# Reading a Nanobody Interface on a Tox-REase-5 Domain

## The surface being covered

The nanobody covers a patch where helices meet the edge of a strand: greasy and aromatic side chains in the middle, polar and positively charged ones around them. The target is the Tox-REase-5 domain-containing protein from Myxococcaceae. Structures and binding changes alike are computed here; no measurement has confirmed them.

Target sequence: MLEAKGQGYARFFEGLDPKEWFRHSGAKGLVDQARRQSEKVRGLGFSIRWHVAEQQAADAIEKLLMRNRIKGIEVVCTPAL

Starting nanobody: QVKLEESGGGSVQAGGSLRLSCAASGHTYSDYTMGWFRQVPGKEREGVARIFTPLSVIWYADSVRDRFTISQDNAKNTVYLQMNSLKLEDTAIYYCTLEKGFNLGDPDENAVWGQGTQVTVSS

A model of the two together, with the target as the first chain:
């Protein structure tokens, strides 16, 4: 079993783009969930905040949401302690 | 079979702190979501905090943001909920959940639920 110490980003993304295996599964799920959450707060004057431990992952997720025109979700890098 | 073992609940005065733990066993998912929901009897369950592994994407309910912190120890397959500055309205039964894939919202039918642990905050 591989130990993932702060390396979650590299398993899922290459640069800011999802890897091929992730593109059609987990990344789609992430976008679908983001869309659902975004719709629940639409017009309520606040946004949903997602915290991501790694900056590269936060950037990649933010780009993914932007490409899919998801609004209402703030992606914040919160390094794990 | 996936099993969740919760601990850490109890009674505390307002302003105090508690730490919940939930150890998961029996799964081999490469990506999954764990977290807590809470329920006051007679009311609907509400999400408290969720964490998607291994990317560590975290969501908090607005009512607990900045007071509760979810974290995980991958070596122990355990998530923790550190609850600080507890308020009377935090009194509830807290349920640990686990499900395959990414879901920071309401759990689907296949989610595994813990037995629940009582958190009671008194003034």
């Amino acid at each position: 079993m591989l130990e993932a110490k702060g390396q979650g980003y590299a398993r899922f993304f290459e640069g800011l783009d999802p890897k091929e295996w992730f593109r059609h599964s987990g990344a789609k799920g992430l976008v679908d969930q983001a869309r659902r959450q975004s719709e629940k707060v639409r017009g309520l004057g606040f946004s949903i905040r997602w915290h991501v431990a790694e900056q590269q992952a936060a950037d990649a997720i933010e780009k993914l949401l932007m490409r899919n025109r998801i609004k209402g979700i703030e992606v914040v890098c919160t390094p794990a302690l | 079979q996936v099993k969740l073992e919760e601990s850490g609940g109890g009674s505390v005065q307002a302003g105090g702190s508690l730490r919940l733990s939930c150890a998961a066993s029996g799964h081999t998912y490469s990506d999954y979501t764990m977290g807590w929901f809470r329920q006051v009897p007679g009311k609907e369950r509400e999400g408290v905090a969720r964490i998607f592994t291994p990317l560590s994407v975290i969501w908090y309910a607005d009512s607990v943001r900045d007071r509760f912190t979810i974290s995980q120890d991958n070596a122990k397959n355990t998530v923790y909920l550190q609850m600080n500055s507890l308020k009377l309205e935090d009194t509830a039964i807290y349920y640990c959940t686990l499900e395959k894939g990414f879901n920071l919202g309401d759990p689907d039918e296949n989610a595994v639920w813990g037995q629940g642990t009582q958190v009671t905050v008194s003034s």

Residues are numbered sequentially along each chain shown. On the target, Phe12, Phe22, Gly29, Leu30 and Gln33 lie on or beside the helices, and Ile48 to Val52 form the strand. In the starting model, the binder's CDR2 runs along that strand and reaches Phe12 through Leu55, while its CDR3 places Phe102 and Leu104 against Trp50. Each mutant below is compared with the running best, which at first is this starting design.

## Position 104 in CDR3

If you tried L104V in the binder, what outcome for binding would you anticipate? A decline, by prediction. Leu104 sits in CDR3, where it packs against the target's Trp50 and its backbone hydrogen-bonds to Gln37. The model gives no reliable placement for Val104, so its contacts can't be read. One inference is that the smaller valine fills less of the space beside the tryptophan. The starting design remains the running best.

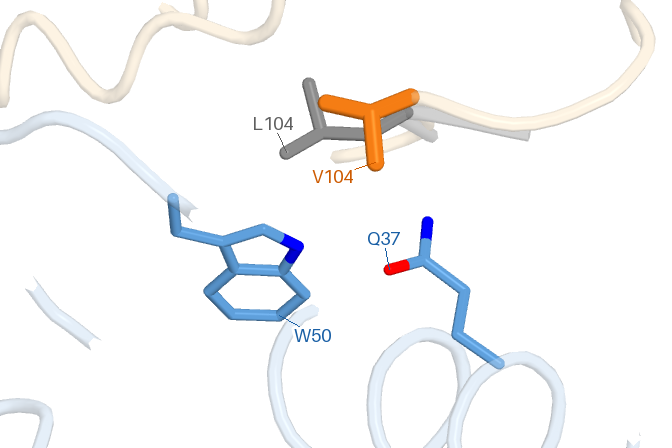
Close-up of L104V near target residues Gln37 and Trp50, with the old side chain gray, the new one orange and the target's residues blue. Here and below, any dashes link polar atoms that lie close in one sampled model; the text counts only contacts that most of the models share.

## CDR2 along the strand

If we introduced I58R, should we expect the binder to improve? Yes, improvement is predicted. Ile58 in CDR2 pairs backbone to backbone with the target's His51. Arg58 keeps that pairing, and its side chain also packs against His51 and hydrogen-bonds to the backbone of Thr78. The likely reason is that arginine is long and polar enough to add a bond isoleucine can't make. I58R is carried forward.

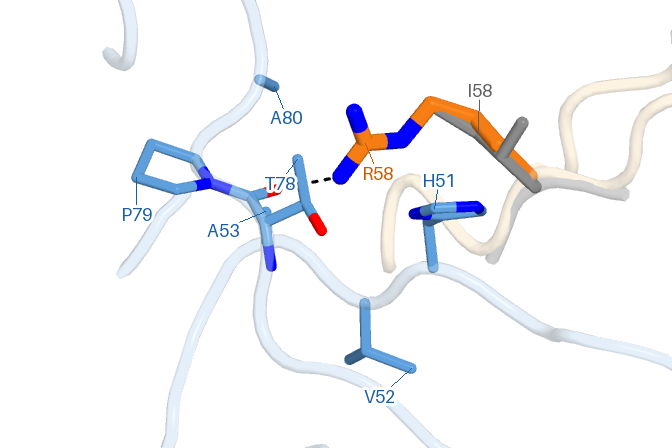
Close-up of I58R with target residues His51, Val52, Ala53, Thr78, Pro79 and Ala80.

Is complex formation with the target favoured or disfavoured by S30D/S56D? Favoured, according to the prediction. Ser30 in CDR1 has no steady contact, and Ser56 in CDR2 only grazes the target around Ala53. After replacement, the backbone of Asp30 hydrogen-bonds to Arg11, and Asp56 pairs backbone to backbone with Ala53 while packing against it. A bond from the binder's Asn103 to Gln33 disappears. The new backbone bonds may outweigh that loss, but the two replacements aren't separated. Both are kept in the running best.

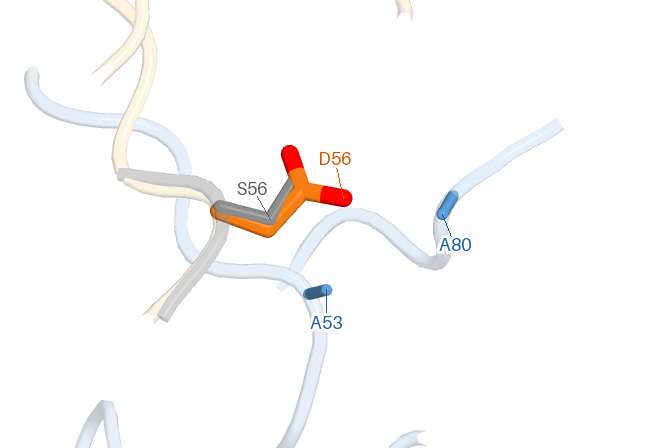
Close-up of S56D with target residues Ala53 and Ala80.

If you tried P54G/N103S in the binder, what outcome for binding would you anticipate? An improvement, as modelled. Pro54 in CDR2 packs against Phe12, whereas Gly54 makes only slight contact there. Position 103 in CDR3 brushes Gln33 before and after. The gains are at neighbours: the binder's Phe52 now packs on Phe12, Leu55 on Phe13, and the backbone of Gly105 bonds to Gln33. Perhaps the small glycine leaves room for Phe52, though the pair can't be untangled. This mutant becomes the running best.

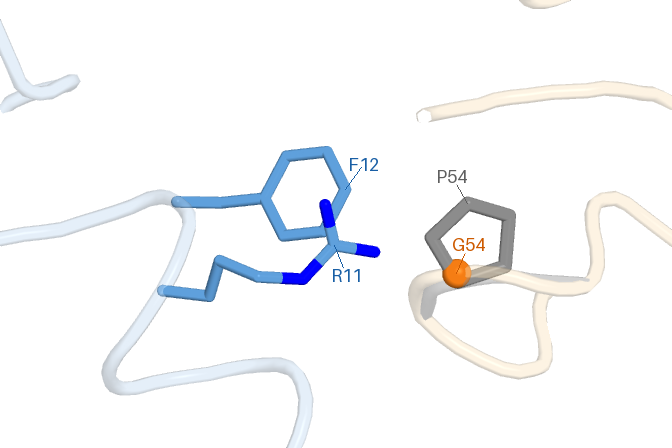
Close-up of P54G with target residues Arg11 and Phe12.

If we introduced G54E/D56S/R58I/L104W, should we expect the binder to improve? No, a large decline is predicted. The running best has Asp56 paired with Ala53, Arg58 bonded to His51 and Thr78, and Leu104 against Trp50. None of the four new residues has a trustworthy position in the model. R58I does remove a side chain able to hydrogen-bond, which may contribute, but the blame can't be divided. The running best stands.

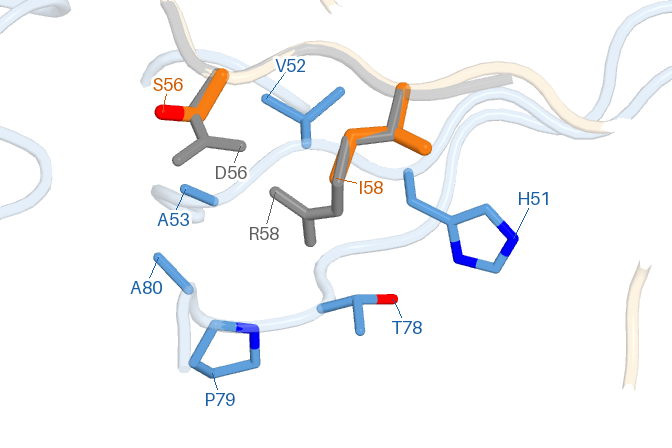
Close-up of R58I and D56S, laid onto the earlier design's pose, with target residues His51, Val52, Ala53, Thr78, Pro79 and Ala80.

Is complex formation with the target favoured or disfavoured by G54E/D56G/V57I/R58I? Strongly disfavoured, the prediction says. Besides the contacts of Asp56 and Arg58, this mutant alters Val57, which packs against the target's Trp50 and Val52. The model again fails to settle the replaced residues. Losing arginine's polar reach is a plausible part of the problem; the contacts don't reveal the rest. Nothing is carried forward.

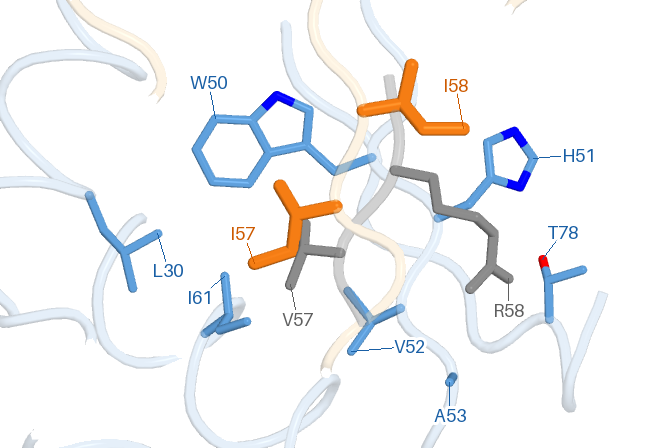
Close-up of R58I and V57I with target residues Leu30, Trp50, His51, Val52, Ala53, Ile61 and Thr78.

## Between the helices and CDR3

If you tried L55I/F102Y/L104I/G105F in the binder, what outcome for binding would you anticipate? A decline, and a large one by prediction. Leu55 packs on Gly8, Phe12 and Phe13; Ile55 moves to Phe12 and Phe22. Phe102 leaves Leu30, Gln33 and Trp50, and as Tyr102 sits by Phe22 and Gly26. Ile104 touches Gln33 instead of Trp50, while position 105 keeps its backbone bond to Gln33. The salt bridge from the binder's Asp106 to Lys40 also goes. Losing the aromatic and greasy contacts with Trp50 probably matters, but no single replacement can be held responsible. The running best is unchanged.

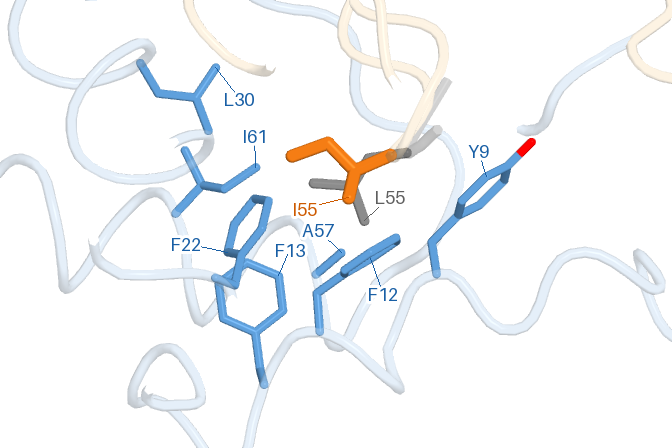
Close-up of L55I with target residues Tyr9, Phe12, Phe13, Phe22, Leu30, Ala57 and Ile61.

If we introduced D106Q, should we expect the binder to improve? No, a decline is expected from the model. Asp106 in CDR3 forms a salt bridge with the target's Lys40, and Gln106 finds no steady partner. Glutamine is polar but uncharged, so the simplest inference is that the lost charge pairing costs binding. Asp106 stays.

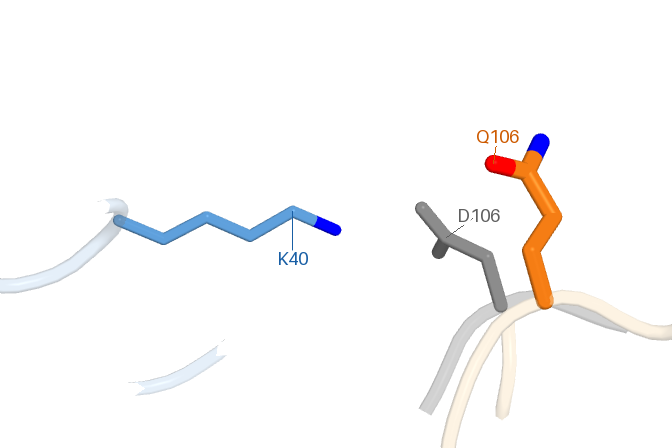
Close-up of D106Q with target residue Lys40.

Is complex formation with the target favoured or disfavoured by D30I/F52P/L55A/L104Y? Disfavoured, by a wide predicted margin. Phe52 and Leu55 of CDR2 both pack on Phe12, Leu104 packs on Trp50, and Asp30 touches Arg11 lightly. No replacement is placed with any confidence. Proline and alanine are smaller than the residues they replace and lack phenylalanine's ring, so greasy contact with Phe12 may be lost. The set can't be split further, and the running best is retained.

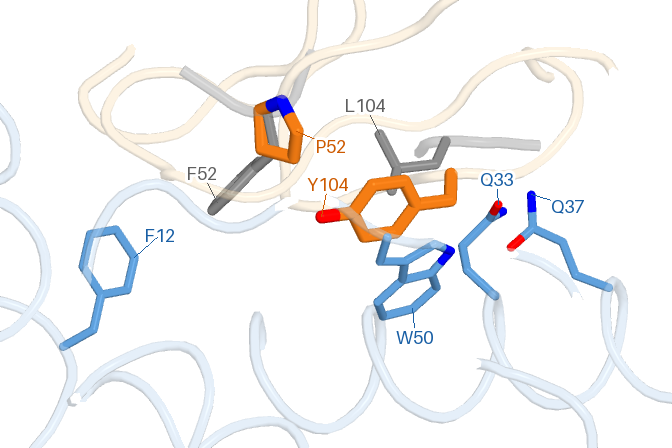
Close-up of L104Y and F52P, laid onto the earlier design's pose, with target residues Phe12, Gln33, Gln37 and Trp50.

## CDR2 and CDR3, position by position

If you tried L55V/D56T in the binder, what outcome for binding would you anticipate? A steep decline, on the computed evidence. Leu55 packs on Gly8, Phe12 and Phe13, and Asp56 pairs with Ala53. Neither new residue has a dependable pose. Valine is smaller than leucine and may reach the phenylalanines less well, but threonine changes at the same time. Neither replacement is kept.

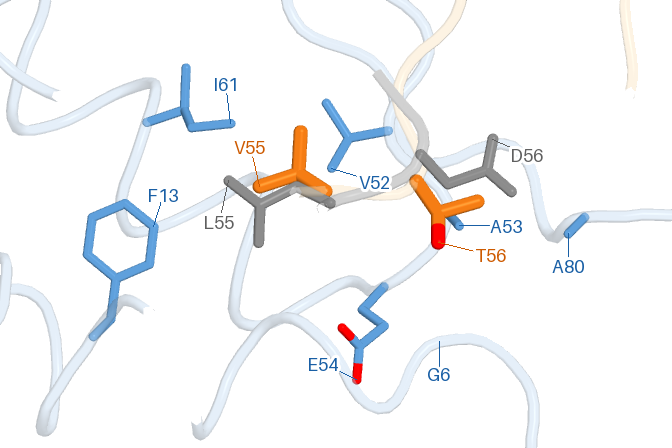
Close-up of L55V and D56T, laid onto the earlier design's pose, with target residues Gly6, Phe13, Val52, Ala53, Glu54, Ile61 and Ala80.

If we introduced R58P, should we expect the binder to improve? No, a large decline is predicted. Arg58 bonds to His51 through its backbone and to the backbone of Thr78 through its side chain. Pro58 can't be placed reliably. Proline has no backbone N–H to donate and no polar side chain, which plausibly undermines both kinds of bond. Arg58 remains.

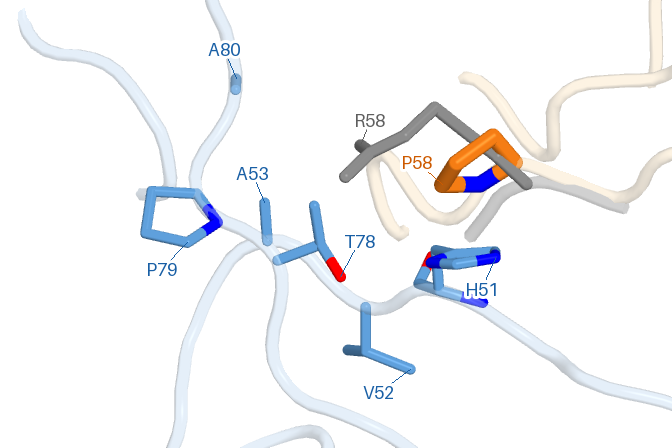
Close-up of R58P, laid onto the earlier design's pose, with target residues His51, Val52, Ala53, Thr78, Pro79 and Ala80.

Is complex formation with the target favoured or disfavoured by F102L? Heavily disfavoured, as predicted. Phe102 in CDR3 packs against Leu30, Gln33 and Trp50, while the model is unsure where Leu102 goes. Leucine is still greasy, so the missing aromatic ring is the likelier cause. Phe102 is retained.

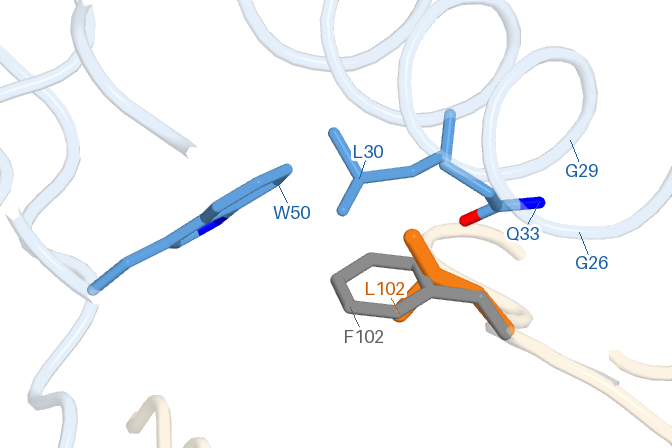
Close-up of F102L, laid onto the earlier design's pose, with target residues Gly26, Gly29, Leu30, Gln33 and Trp50.

If you tried D56K/W59F in the binder, what outcome for binding would you anticipate? A decline, again predicted to be large. Lys56 still packs on Ala53 but loses the backbone pairing. Trp59 rests on the target's Trp50, and Phe59 shifts to Ile48. The missing pairing may explain part of the drop, though the two replacements come together. The running best holds.

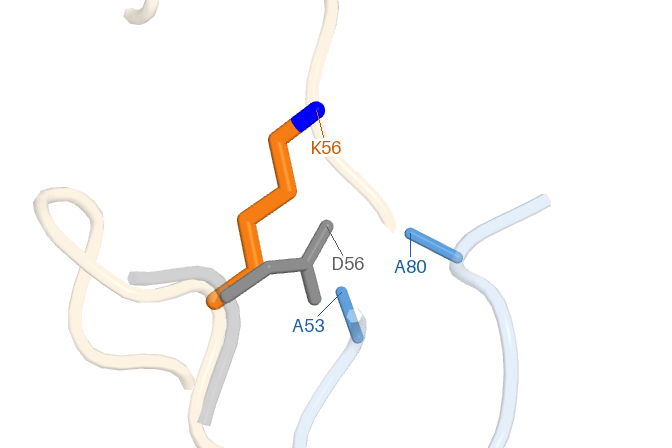
Close-up of D56K with target residues Ala53 and Ala80.

## Aromatic side chains across the patch

If we introduced F52Y, should we expect the binder to improve? Yes, improvement is predicted. Phe52 packs on Phe12; Tyr52 packs on both Phe12 and Phe22. Elsewhere, the binder's Phe102 gains Gly29 and Leu55 loses Gly8. Tyrosine keeps the aromatic ring, and the wider contact with the two phenylalanines probably helps. F52Y joins the running best.

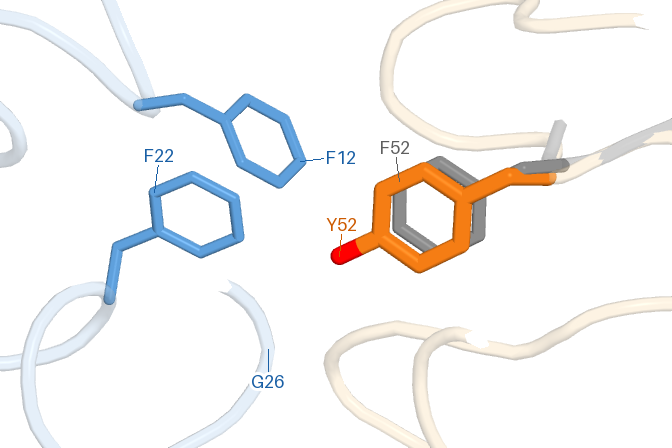
Close-up of F52Y with target residues Phe12, Phe22 and Gly26.

Is complex formation with the target favoured or disfavoured by L55F/F102Y? Disfavoured, with a large predicted loss. Leu55 now packs on Phe12, Phe13 and Phe22, and Phe102 on Gly26, Gly29, Leu30, Gln33 and Trp50. Neither replacement settles into a reliable pose. Phenylalanine may be too bulky at 55, or tyrosine's hydroxyl unwelcome at 102; the pair leaves this open. Neither is carried forward.

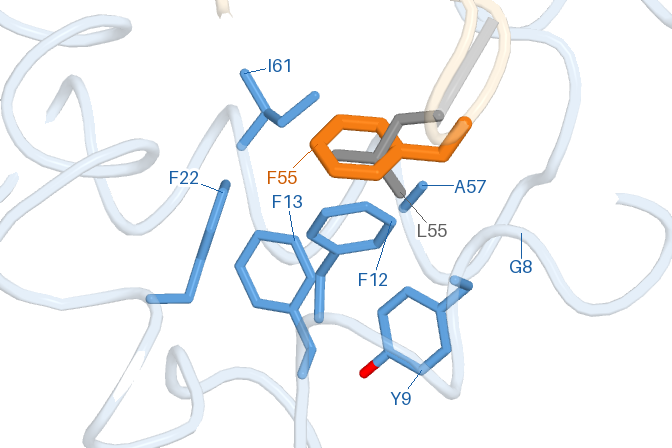
Close-up of L55F with target residues Gly8, Tyr9, Phe12, Phe13, Phe22, Ala57 and Ile61.

If you tried W59Y/L104F/G105E/D106Y in the binder, what outcome for binding would you anticipate? An improvement, by prediction. Tyr59 packs on Ile48 instead of Trp50. Phe104 keeps the backbone bond to Gln33 and packs on both Gln33 and Trp50. Glu105 keeps no backbone bond but forms a salt bridge with Arg36, while Tyr106 gives up the one to Lys40. The binder's Asp31 also bonds to the backbone of Gly26. The new charge pairing may compensate for the lost one, though the four replacements can't be ranked. All four are accepted.

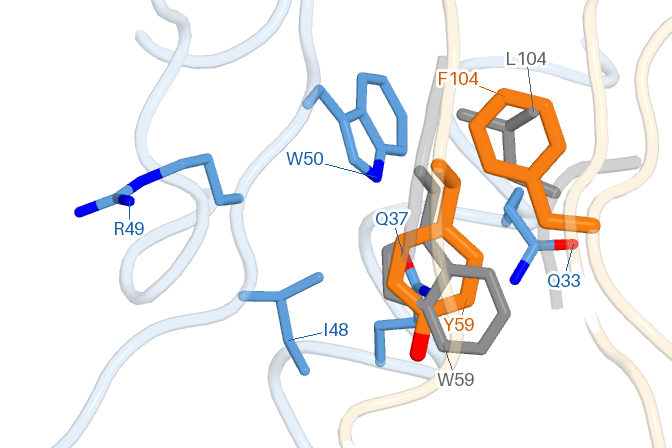
Close-up of W59Y and L104F with target residues Gln33, Gln37, Ile48, Arg49 and Trp50.

This last mutant is the overall best, with a large predicted improvement over the starting design.

Final nanobody: QVKLEESGGGSVQAGGSLRLSCAASGHTYDDYTMGWFRQVPGKEREGVARIYTGLDVRYYADSVRDRFTISQDNAKNTVYLQMNSLKLEDTAIYYCTLEKGFSFEYPDENAVWGQGTQVTVSS

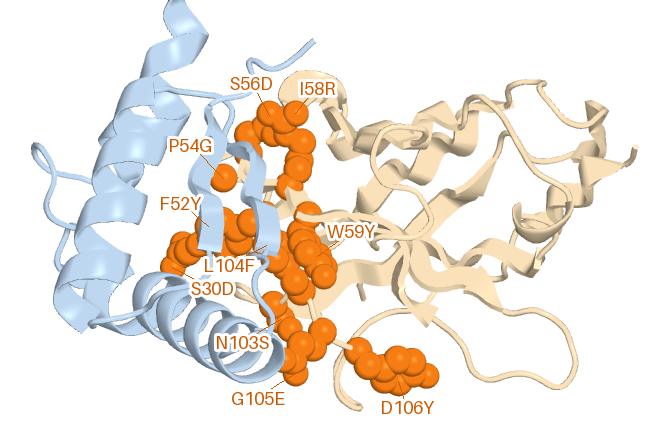
The whole final complex, with the target pale blue, the binder pale orange, and the side chains that differ from the start shown as orange spheres.

## What this target wants from a binder

The predictions favor an aromatic residue at 102, against Leu30 and Trp50: leucine alone fares much worse there, and tyrosine appears only in declining combinations. At 52, tyrosine is favored over phenylalanine for covering Phe12 and Phe22. Leucine is the safest choice at 55, since isoleucine, alanine, valine and phenylalanine all appear in mutants that decline, though never alone.

Along the strand, position 58 wants arginine, with its polar reach to Thr78; avoid proline. Aspartate at 56 accompanies the pairing with Ala53, and every mutant that replaces it declines, always alongside other changes. Position 104 wants a large greasy side chain near Trp50. Valine is too little, and phenylalanine does well in company, but size alone isn't enough, because combinations with tryptophan or tyrosine decline.

Finally, the helix carrying Arg36 and Lys40 invites a negative charge. Removing Asp106 alone is unfavorable, yet its loss is tolerated when Glu105 pairs with Arg36. The predictions therefore favor keeping at least one such salt bridge.